A binder for this site had to fit a surface that mixes greasy and charged groups. The target, a DUF4326 domain-containing protein, presents aliphatic side chains among lysines, an arginine and aspartates, spread over helices and proline-bearing loop. The chemical problem was to cover the nonpolar parts without stranding a charge away from water or a partner. All structures and binding effects described here were inferred by computation, not observed in experiments.

The target sequence was: MCYVVNKYKTEFDVDIQRGTIWGNPHKDGTRTENIERFKNHLKDEIRRGNITREMLLSLHGKRLGCTCSPLPCHGDIIAVLVNKLAGTHTELDI

The starting design, an 86-residue minibinder, was: SLDDEIMFYFNFKKSKAIIKTYEKKAKKKGSKRMKKLAKRLKRLRKEIKRVIKEKGLSPMEALKKYPEFKKEFWKLIDLLDAEAAQ

Folding the sequences together gives this model.
Amino acid sequence: MCYVVNKYKTEFDVDIQRGTIWGNPHKDGTRTENIERFKNHLKDEIRRGNITREMLLSLHGKRLGCTCSPLPCHGDIIAVLVNKLAGTHTELDI
Amino acid sequence: SLDDEIMFYFNFKKSKAIIKTYEKKAKKKGSKRMKKLAKRLKRLRKEIKRVIKEKGLSPMEALKKYPEFKKEFWKLIDLLDAEAAQ
């Protein structure tokens, strides 16, 4: 299962902060606006081929490091998508 | 959409930790308004849990029947963040 951790409090496997391919370029709106914009950004990056199914599946079982956890962030979008692709989102659905 | 519902449910499951984070921020800032908003979020969390239990609904069914829970949850997050920025 893929999930977000606070990178200052927990060991992590993949950094998803700004400056990485997983980063959210949107920072000037509210939290919820920037997460929604990231959802569209991620769809576009997948459509363009910049983020592939293989890349997303490589995050399966990984801890995504972000400074925002536990507060809602773009890493939640990534984790939801990865778990859906890997077929592990069932625990989240309970 | 389905992805929006899954996103909300994921954050609802960690909402206790989210509330604690805002309570800590409210205490550090000395903000009575932020404390009240965190309390509203806590009450919303409890109401969602109560409705799911009383109606015998799965969490996803409850979210479909009561879309206002999702709306109010995200509204309170934005209000809390705005207050924290003051």
């Amino acid at each position: 299962m893929c999930y977000v951790v606070n990178k200052y409090k927990t060991e992590f496997d993949v950094d998803i902060q700004r400056g990485t391919i997983w980063g959210n370029p949107h920072k000037d709106g509210t939290r919820t606006e920037n997460i929604e914009r990231f959802k569209n950004h991620l769809k576009d990056e997948i459509r363009r081929g910049n983020i592939t199914r293989e890349m997303l599946l490589s995050l399966h079982g990984k801890r995504l490091g972000c400074t925002c956890s536990p507060l809602p962030c773009h890493g939640d979008i990534i984790a939801v998508l990865v778990n859906k692709l890997a077929g592990t989102h069932t625990e989240l659905d309970i | 959409s389905l992805d929006d519902e899954i996103m909300f449910y994921f954050n609802f499951k960690k909402s206790k930790a989210i509330i604690k984070t805002y309570e800590k921020k409210a205490k550090k800032k000395g903000s009575k308004r932020m404390k009240k908003l965190a309390k509203r979020l806590k009450r919303l969390r409890k109401e969602i849990k109560r409705v799911i239990k009383e109606k015998g609904l799965s969490p996803m069914e409850a979210l479909k029947k009561y879309p206002e829970f999702k709306k109010e949850f995200w509204k309170l997050i934005d209000l809390l963040d705005a207050e924290a920025a003051q």

This design was the first baseline, the best design so far, on which each variant was built. It met the target mainly through its first and fourth helices.

The first variant changed K to H at position 13, K to L at 14 and D to T at 78. Binder K13 had grazed target L92, K14 had formed a salt bridge with target D76 and a hydrogen bond to the P70 backbone, and D78 had hydrogen-bonded to target T32. The predicted grip loosened greatly. No reliable pose emerged. Leucine can make neither of the lysine's polar bonds, a plausible but unisolated cause.

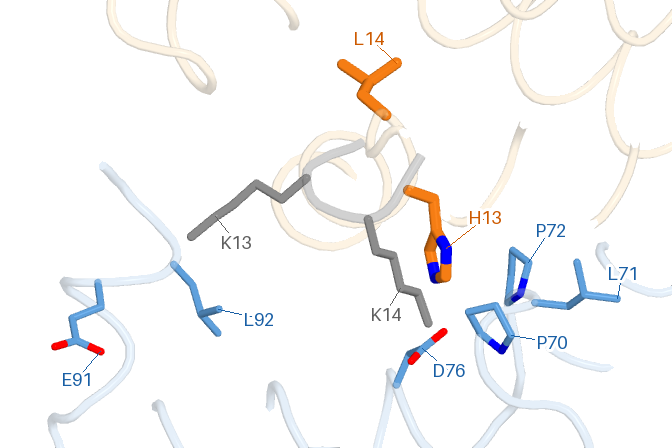
K to H at 13 and K to L at 14 near target P70, D76 and L92, laid onto the baseline pose, with old side chains gray, new ones orange and target residues blue. Dashes in these pictures mark polar contacts in a single prediction; a bond that most other predictions lack is treated as absent in the text.

The next changed Y to I at position 9, K to N at 14 and D to S at 78, again replacing the partners of target D76 and T32. Binder Y9 had lain against target L92, D93 and I94. The computed outcome was strongly negative for binding. I9 reached only L92, S78 lost the bond to T32, and N14 kept the backbone bond but not the salt bridge. Losing the charge at 14 may have mattered, though all three positions gave something up.

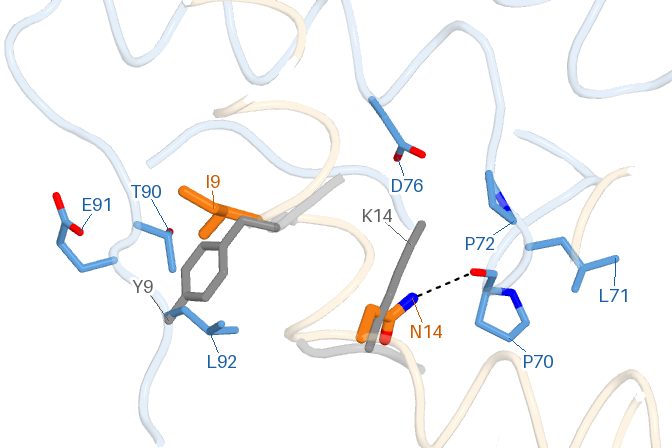
Y to I at 9 and K to N at 14, with target P70, D76 and L92.

A single change, D to E at position 78, lengthened the acid bonded to target T32. The predicted outcome was a loss of affinity. E78 still touched T32 but no longer hydrogen-bonded to it. With the charge unchanged, the extra methylene probably misplaced the carboxylate.

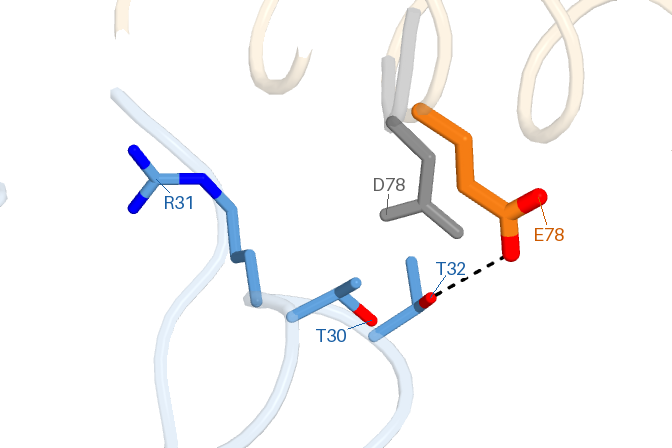
D to E at 78, with target T30, R31 and T32.

Next came M to L at position 7, K to N at 24 and K to A at 64. Binder M7 had rested on target I35, D76 and I77, while neither lysine had a lasting contact. Affinity was estimated to be close to the baseline's. L7 kept D76 and I77 but missed I35, and binder I52 picked up target I94. Leucine seemed an adequate nonpolar substitute, but the variant was not kept.

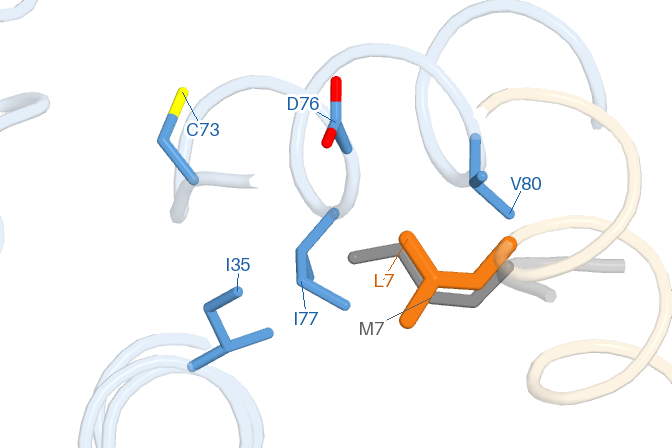
M to L at 7, with target I35, D76 and I77.

Y to R at position 9 replaced the ring lying along target L92, D93 and I94. This variant ranked about level with the baseline for predicted binding. R9 touched only L92, suggesting that the ring's hold on the very end of the target chain was worth little.

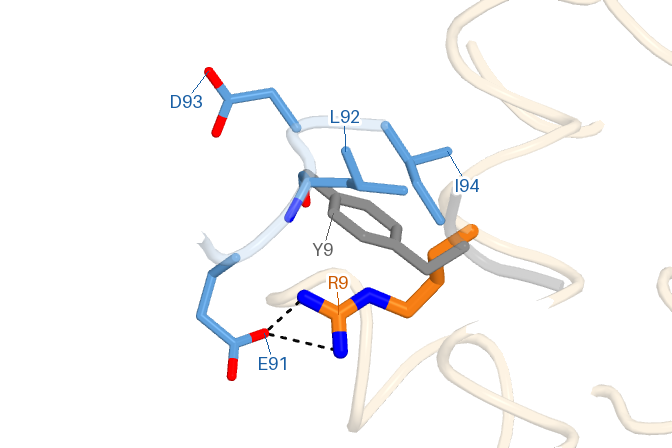
Y to R at 9, with target L92, D93 and I94.

I to A at position 6 trimmed a side chain that had pressed against target V80. In the model, this variant performed better against the target, and it became the baseline. A6 only brushed V80, and the pose shifted. Binder L2 settled against target K39 and I77, and the S1 backbone bonded to target K84. The salt bridge from binder D3 to K84 was lost, along with contacts from M7 to target I35 and Y9 to L92. The isoleucine's bulk may have kept the binder from a better seating.

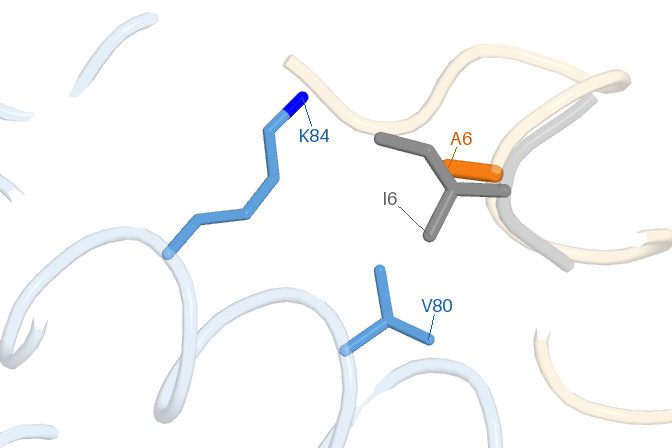
I to A at 6, with target V80 and K84.

D to Y at position 3 replaced an acid that now only skimmed target K84. The predicted grip neither tightened nor loosened. Y3 spread over target V80, L81, K84 and I94, but binder L2 left K39 and I77, and S1 lost its backbone bond. One set of contacts had apparently been traded for another.

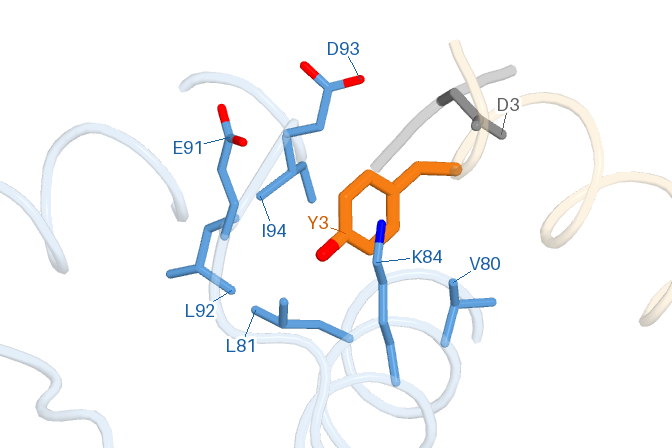
D to Y at 3, with target V80, L81, K84 and I94.

Another variant changed A to L at position 17, I to T at 18 and Y to R at 22. These residues had covered a target loop, with A17 on P70, I18 on L71 and P72, and Y22 on L71. The computed effect on binding was sharply negative. L17 and R22 kept their partners, but T18 exchanged its nonpolar contacts for a hydrogen bond to the P70 backbone. The pose moved, and binder K14 lost its own bond to that backbone. Polar groups probably made a poorer cover for this greasy loop, although crowding by L17 could not be excluded.

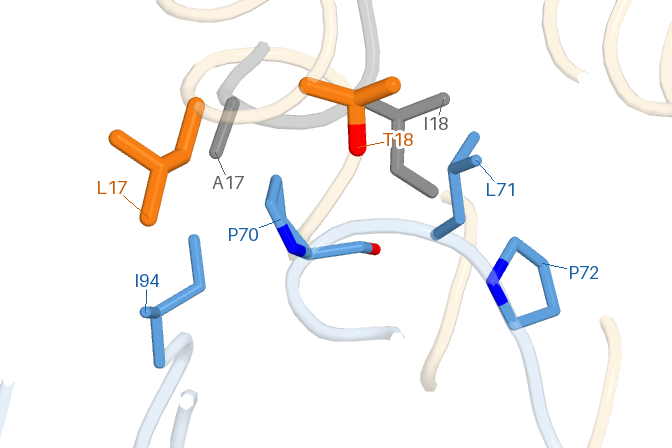
I to T at 18 and A to L at 17, with target P70, L71 and P72.

F to M at position 10 came with T to A at 21 and D to S at 78. Binder F10 had touched target D76, A79 and V80, T21 had touched L71, and D78 had bonded to T32. The prediction was a loss of affinity. Each replacement kept those partners, and this time S78 made the hydrogen bond. Binder S1 and L2 lost their holds on target K84 and K39, but the contacts offered no clear explanation.

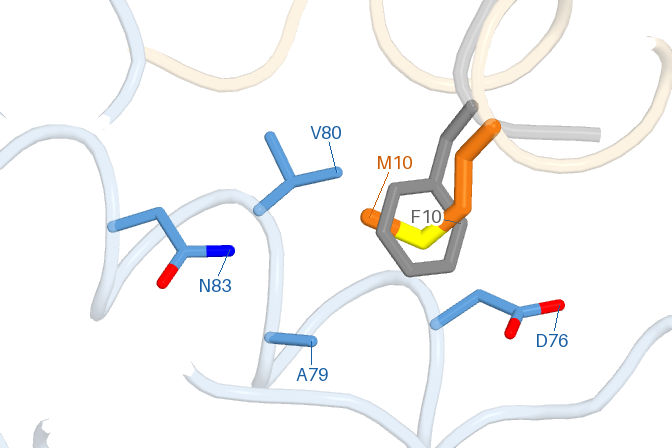
F to M at 10, with target D76, A79 and V80.

The following variant changed S to Q at position 1, D to E at 3 and A to V at 6. Binder S1 had contacted target K84 and D93, while D3 and A6 lightly touched K84 and V80 respectively. Estimated affinity was far below the baseline's. Q1 found no stable partner, E3 grazed target K39 and K43, V6 pressed on V80, and binder F10 left target A79. Restoring branched bulk at 6 may have undone the benefit of alanine, though the other changes could also have contributed.

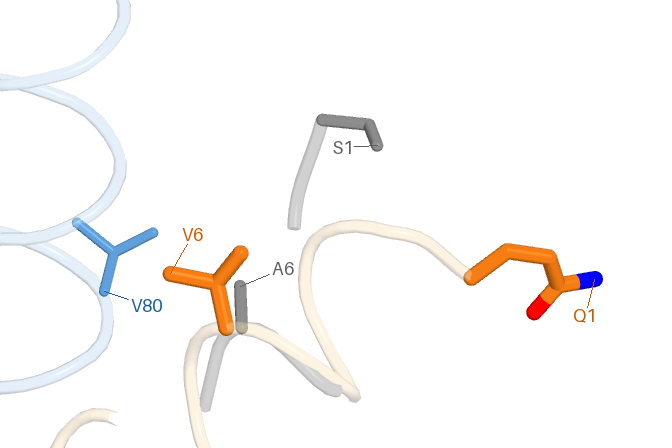
S to Q at 1 and A to V at 6 near target V80, with the old binder laid onto the new pose.

L to K at position 2 was paired with Y to N at 22. Binder L2 had sat against target K39, I77 and L81, and Y22 against L71. The variant ranked below the baseline for predicted binding. K2 made no lasting contact and N22 hardly reached L71, although binder D3 regained its salt bridge to K84. Both changes removed nonpolar cover, and target K39 may also have repelled the new lysine.

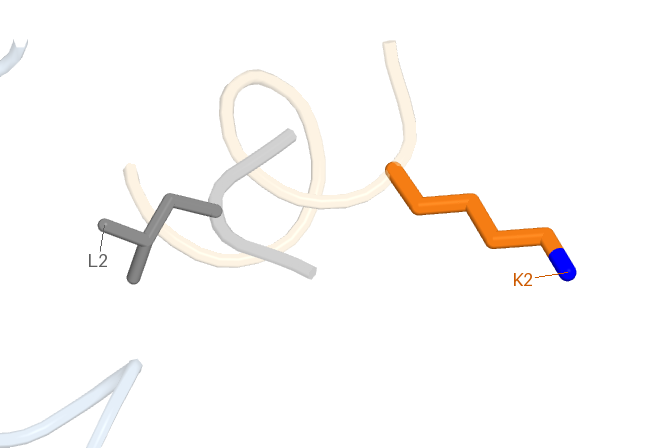
L to K at 2, with the old binder laid onto the new pose and no target residue near enough to draw.

N to L at position 11 was combined with F to I at 12. Binder N11 had touched target P72 and hydrogen-bonded to D76, whereas F12 had no regular partner. The modelled variant performed on par with the baseline. Neither new residue engaged the target. In a shifted pose, binder Y9 reached D76 and D3 paired with target K39 while nearing the like-charged E36, so the rearrangement may have offset the lost bond.

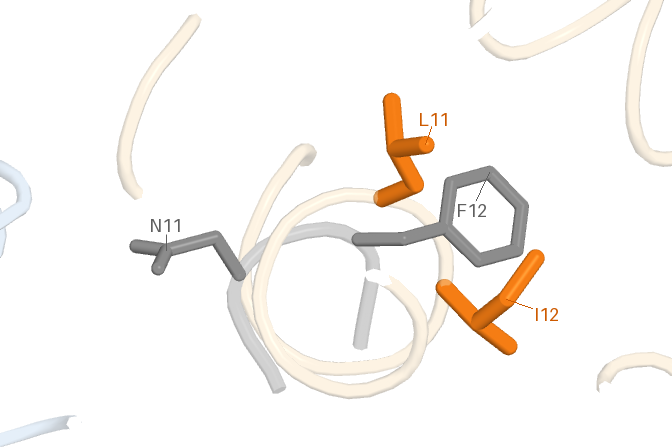
N to L at 11 and F to I at 12, with the old binder laid onto the new pose and no target residue near enough to draw.

N to L at position 11 was then made alone, again removing the amide that met target P72 and D76. The predicted grip stayed about the same. The same contacts came and went, implying that the change at 12 had done little and that the hydrogen bond from 11 was dispensable.

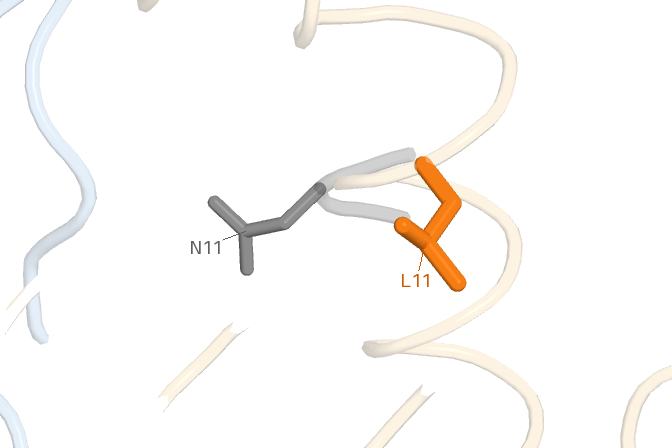
N to L at 11, with the old binder laid onto the new pose and no target residue near enough to draw.

M to L at position 7 returned alongside F to I at 10. Binder M7 had been lying on target D76 and I77, and F10 on D76, A79 and V80. The computed outcome was positive for binding, and both changes entered the baseline. L7 kept the same partners, I10 kept D76 and V80 but not A79, and binder S1 lost its bond to K84. Compact aliphatic side chains may have fitted this target helix better, though the contacts showed no gain. Leucine's earlier neutral showing came in a different background, so neither change could take sole credit.

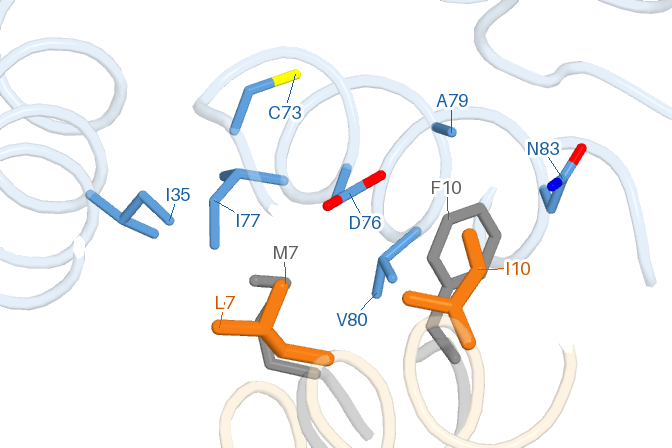
M to L at 7 and F to I at 10, with target D76, I77, A79 and V80.

D to K at position 81 reversed the charge of the residue that formed a salt bridge with target R31. A large loss of affinity was predicted. K81 bonded to the target G29 backbone instead, while binder W74 slipped from T32 to R31 and I10 left D76. Turning an attraction to the arginine into a repulsion was the likely cause.

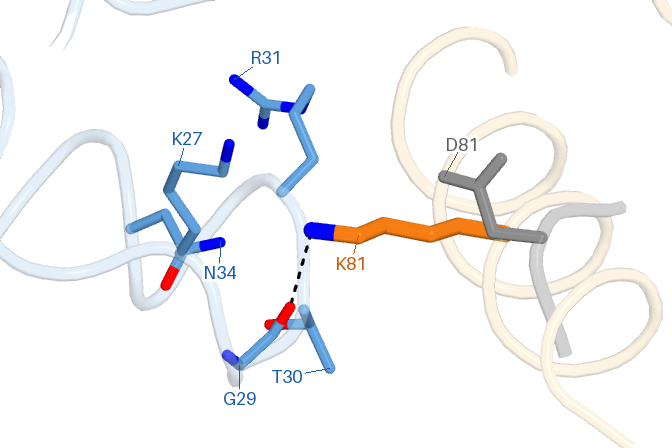
D to K at 81, with target G29, T30 and R31.

N to Y at position 11, I to N at 18 and D to W at 81 were made together. The old residues had met target P72 and D76, L71 and P72, and R31, respectively. Affinity was estimated to be much lower than the baseline's. The model found no dependable pose. A crowded position 11, a polar residue on the greasy loop and the missing salt bridge were all possible reasons.

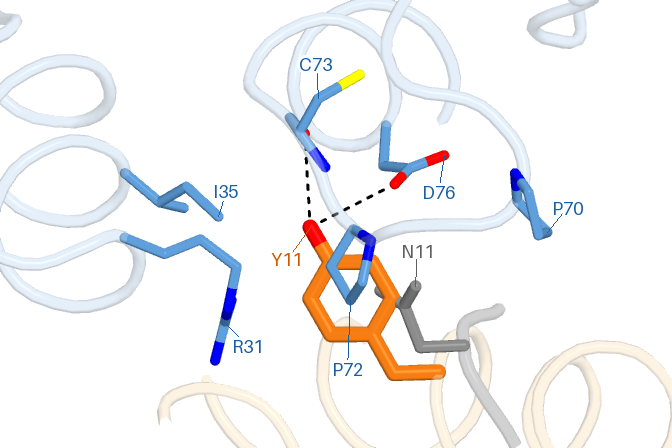
N to Y at 11, with target P70, P72, C73 and D76.

A further variant changed L to F at position 2, F to M at 8 and N to Q at 11. In this baseline, binder L2 and F8 had no persistent contacts, while N11 still met target P72 and D76. The variant ranked higher for predicted binding and was carried forward. F2 lay against target K39, I77, V80 and L81, Q11 preserved the asparagine's interactions, and M8 remained out of contact. Binder K14 added a bond to the target L71 backbone, F73 reached P72, W74 reached I35, and D4 no longer sat near the like-charged E36. The ring covering a nonpolar patch was an attractive explanation, but it was never tested alone.

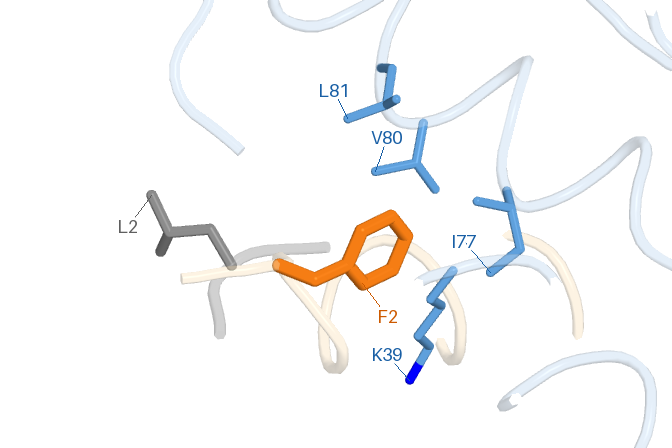
L to F at 2 near target K39, I77, V80 and L81, with the old binder laid onto the new pose.

That variant was the best overall, with a confidently modelled interface and predicted binding far better than at the start. It carried F2, A6, L7, M8, I10 and Q11.

Its sequence was: SFDDEALMYIQFKKSKAIIKTYEKKAKKKGSKRMKKLAKRLKRLRKEIKRVIKEKGLSPMEALKKYPEFKKEFWKLIDLLDAEAAQ

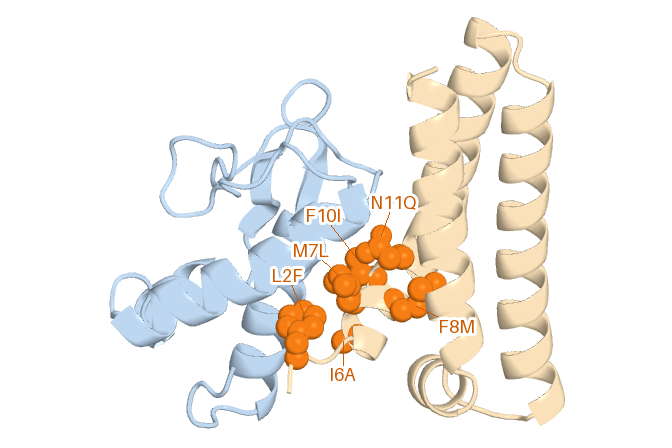
The final complex, with the target pale blue, the binder pale orange and side chains that differ from the start as orange spheres.

The predictions favored nonpolar cover on two parts of the target. Over the helix bearing I77, V80 and L81, that meant an aromatic ring at binder position 2, a small residue at 6 and aliphatic side chains at 7 and 10. Over the P70 to P72 loop, it meant keeping binder A17, I18, T21 and Y22, supported by F73, W74 and I77. Most of these preferences rested on grouped changes, with only the alanine at 6 tested alone.

The favored polar partners were an acid at binder position 81 for target R31, a short aspartate at 78 for T32, and a lysine at 14 for D76 and the loop backbone. Binder D4 also paired with target K39, but was never varied. Positions 3, 9, 11 and 12 tolerated substitution. The predictions argued most directly against a positive charge facing R31, a longer acid at 78 and branched bulk at 6. Less directly, they argued against removing the charge at 14 or putting polar side chains at 2, 18 and 22.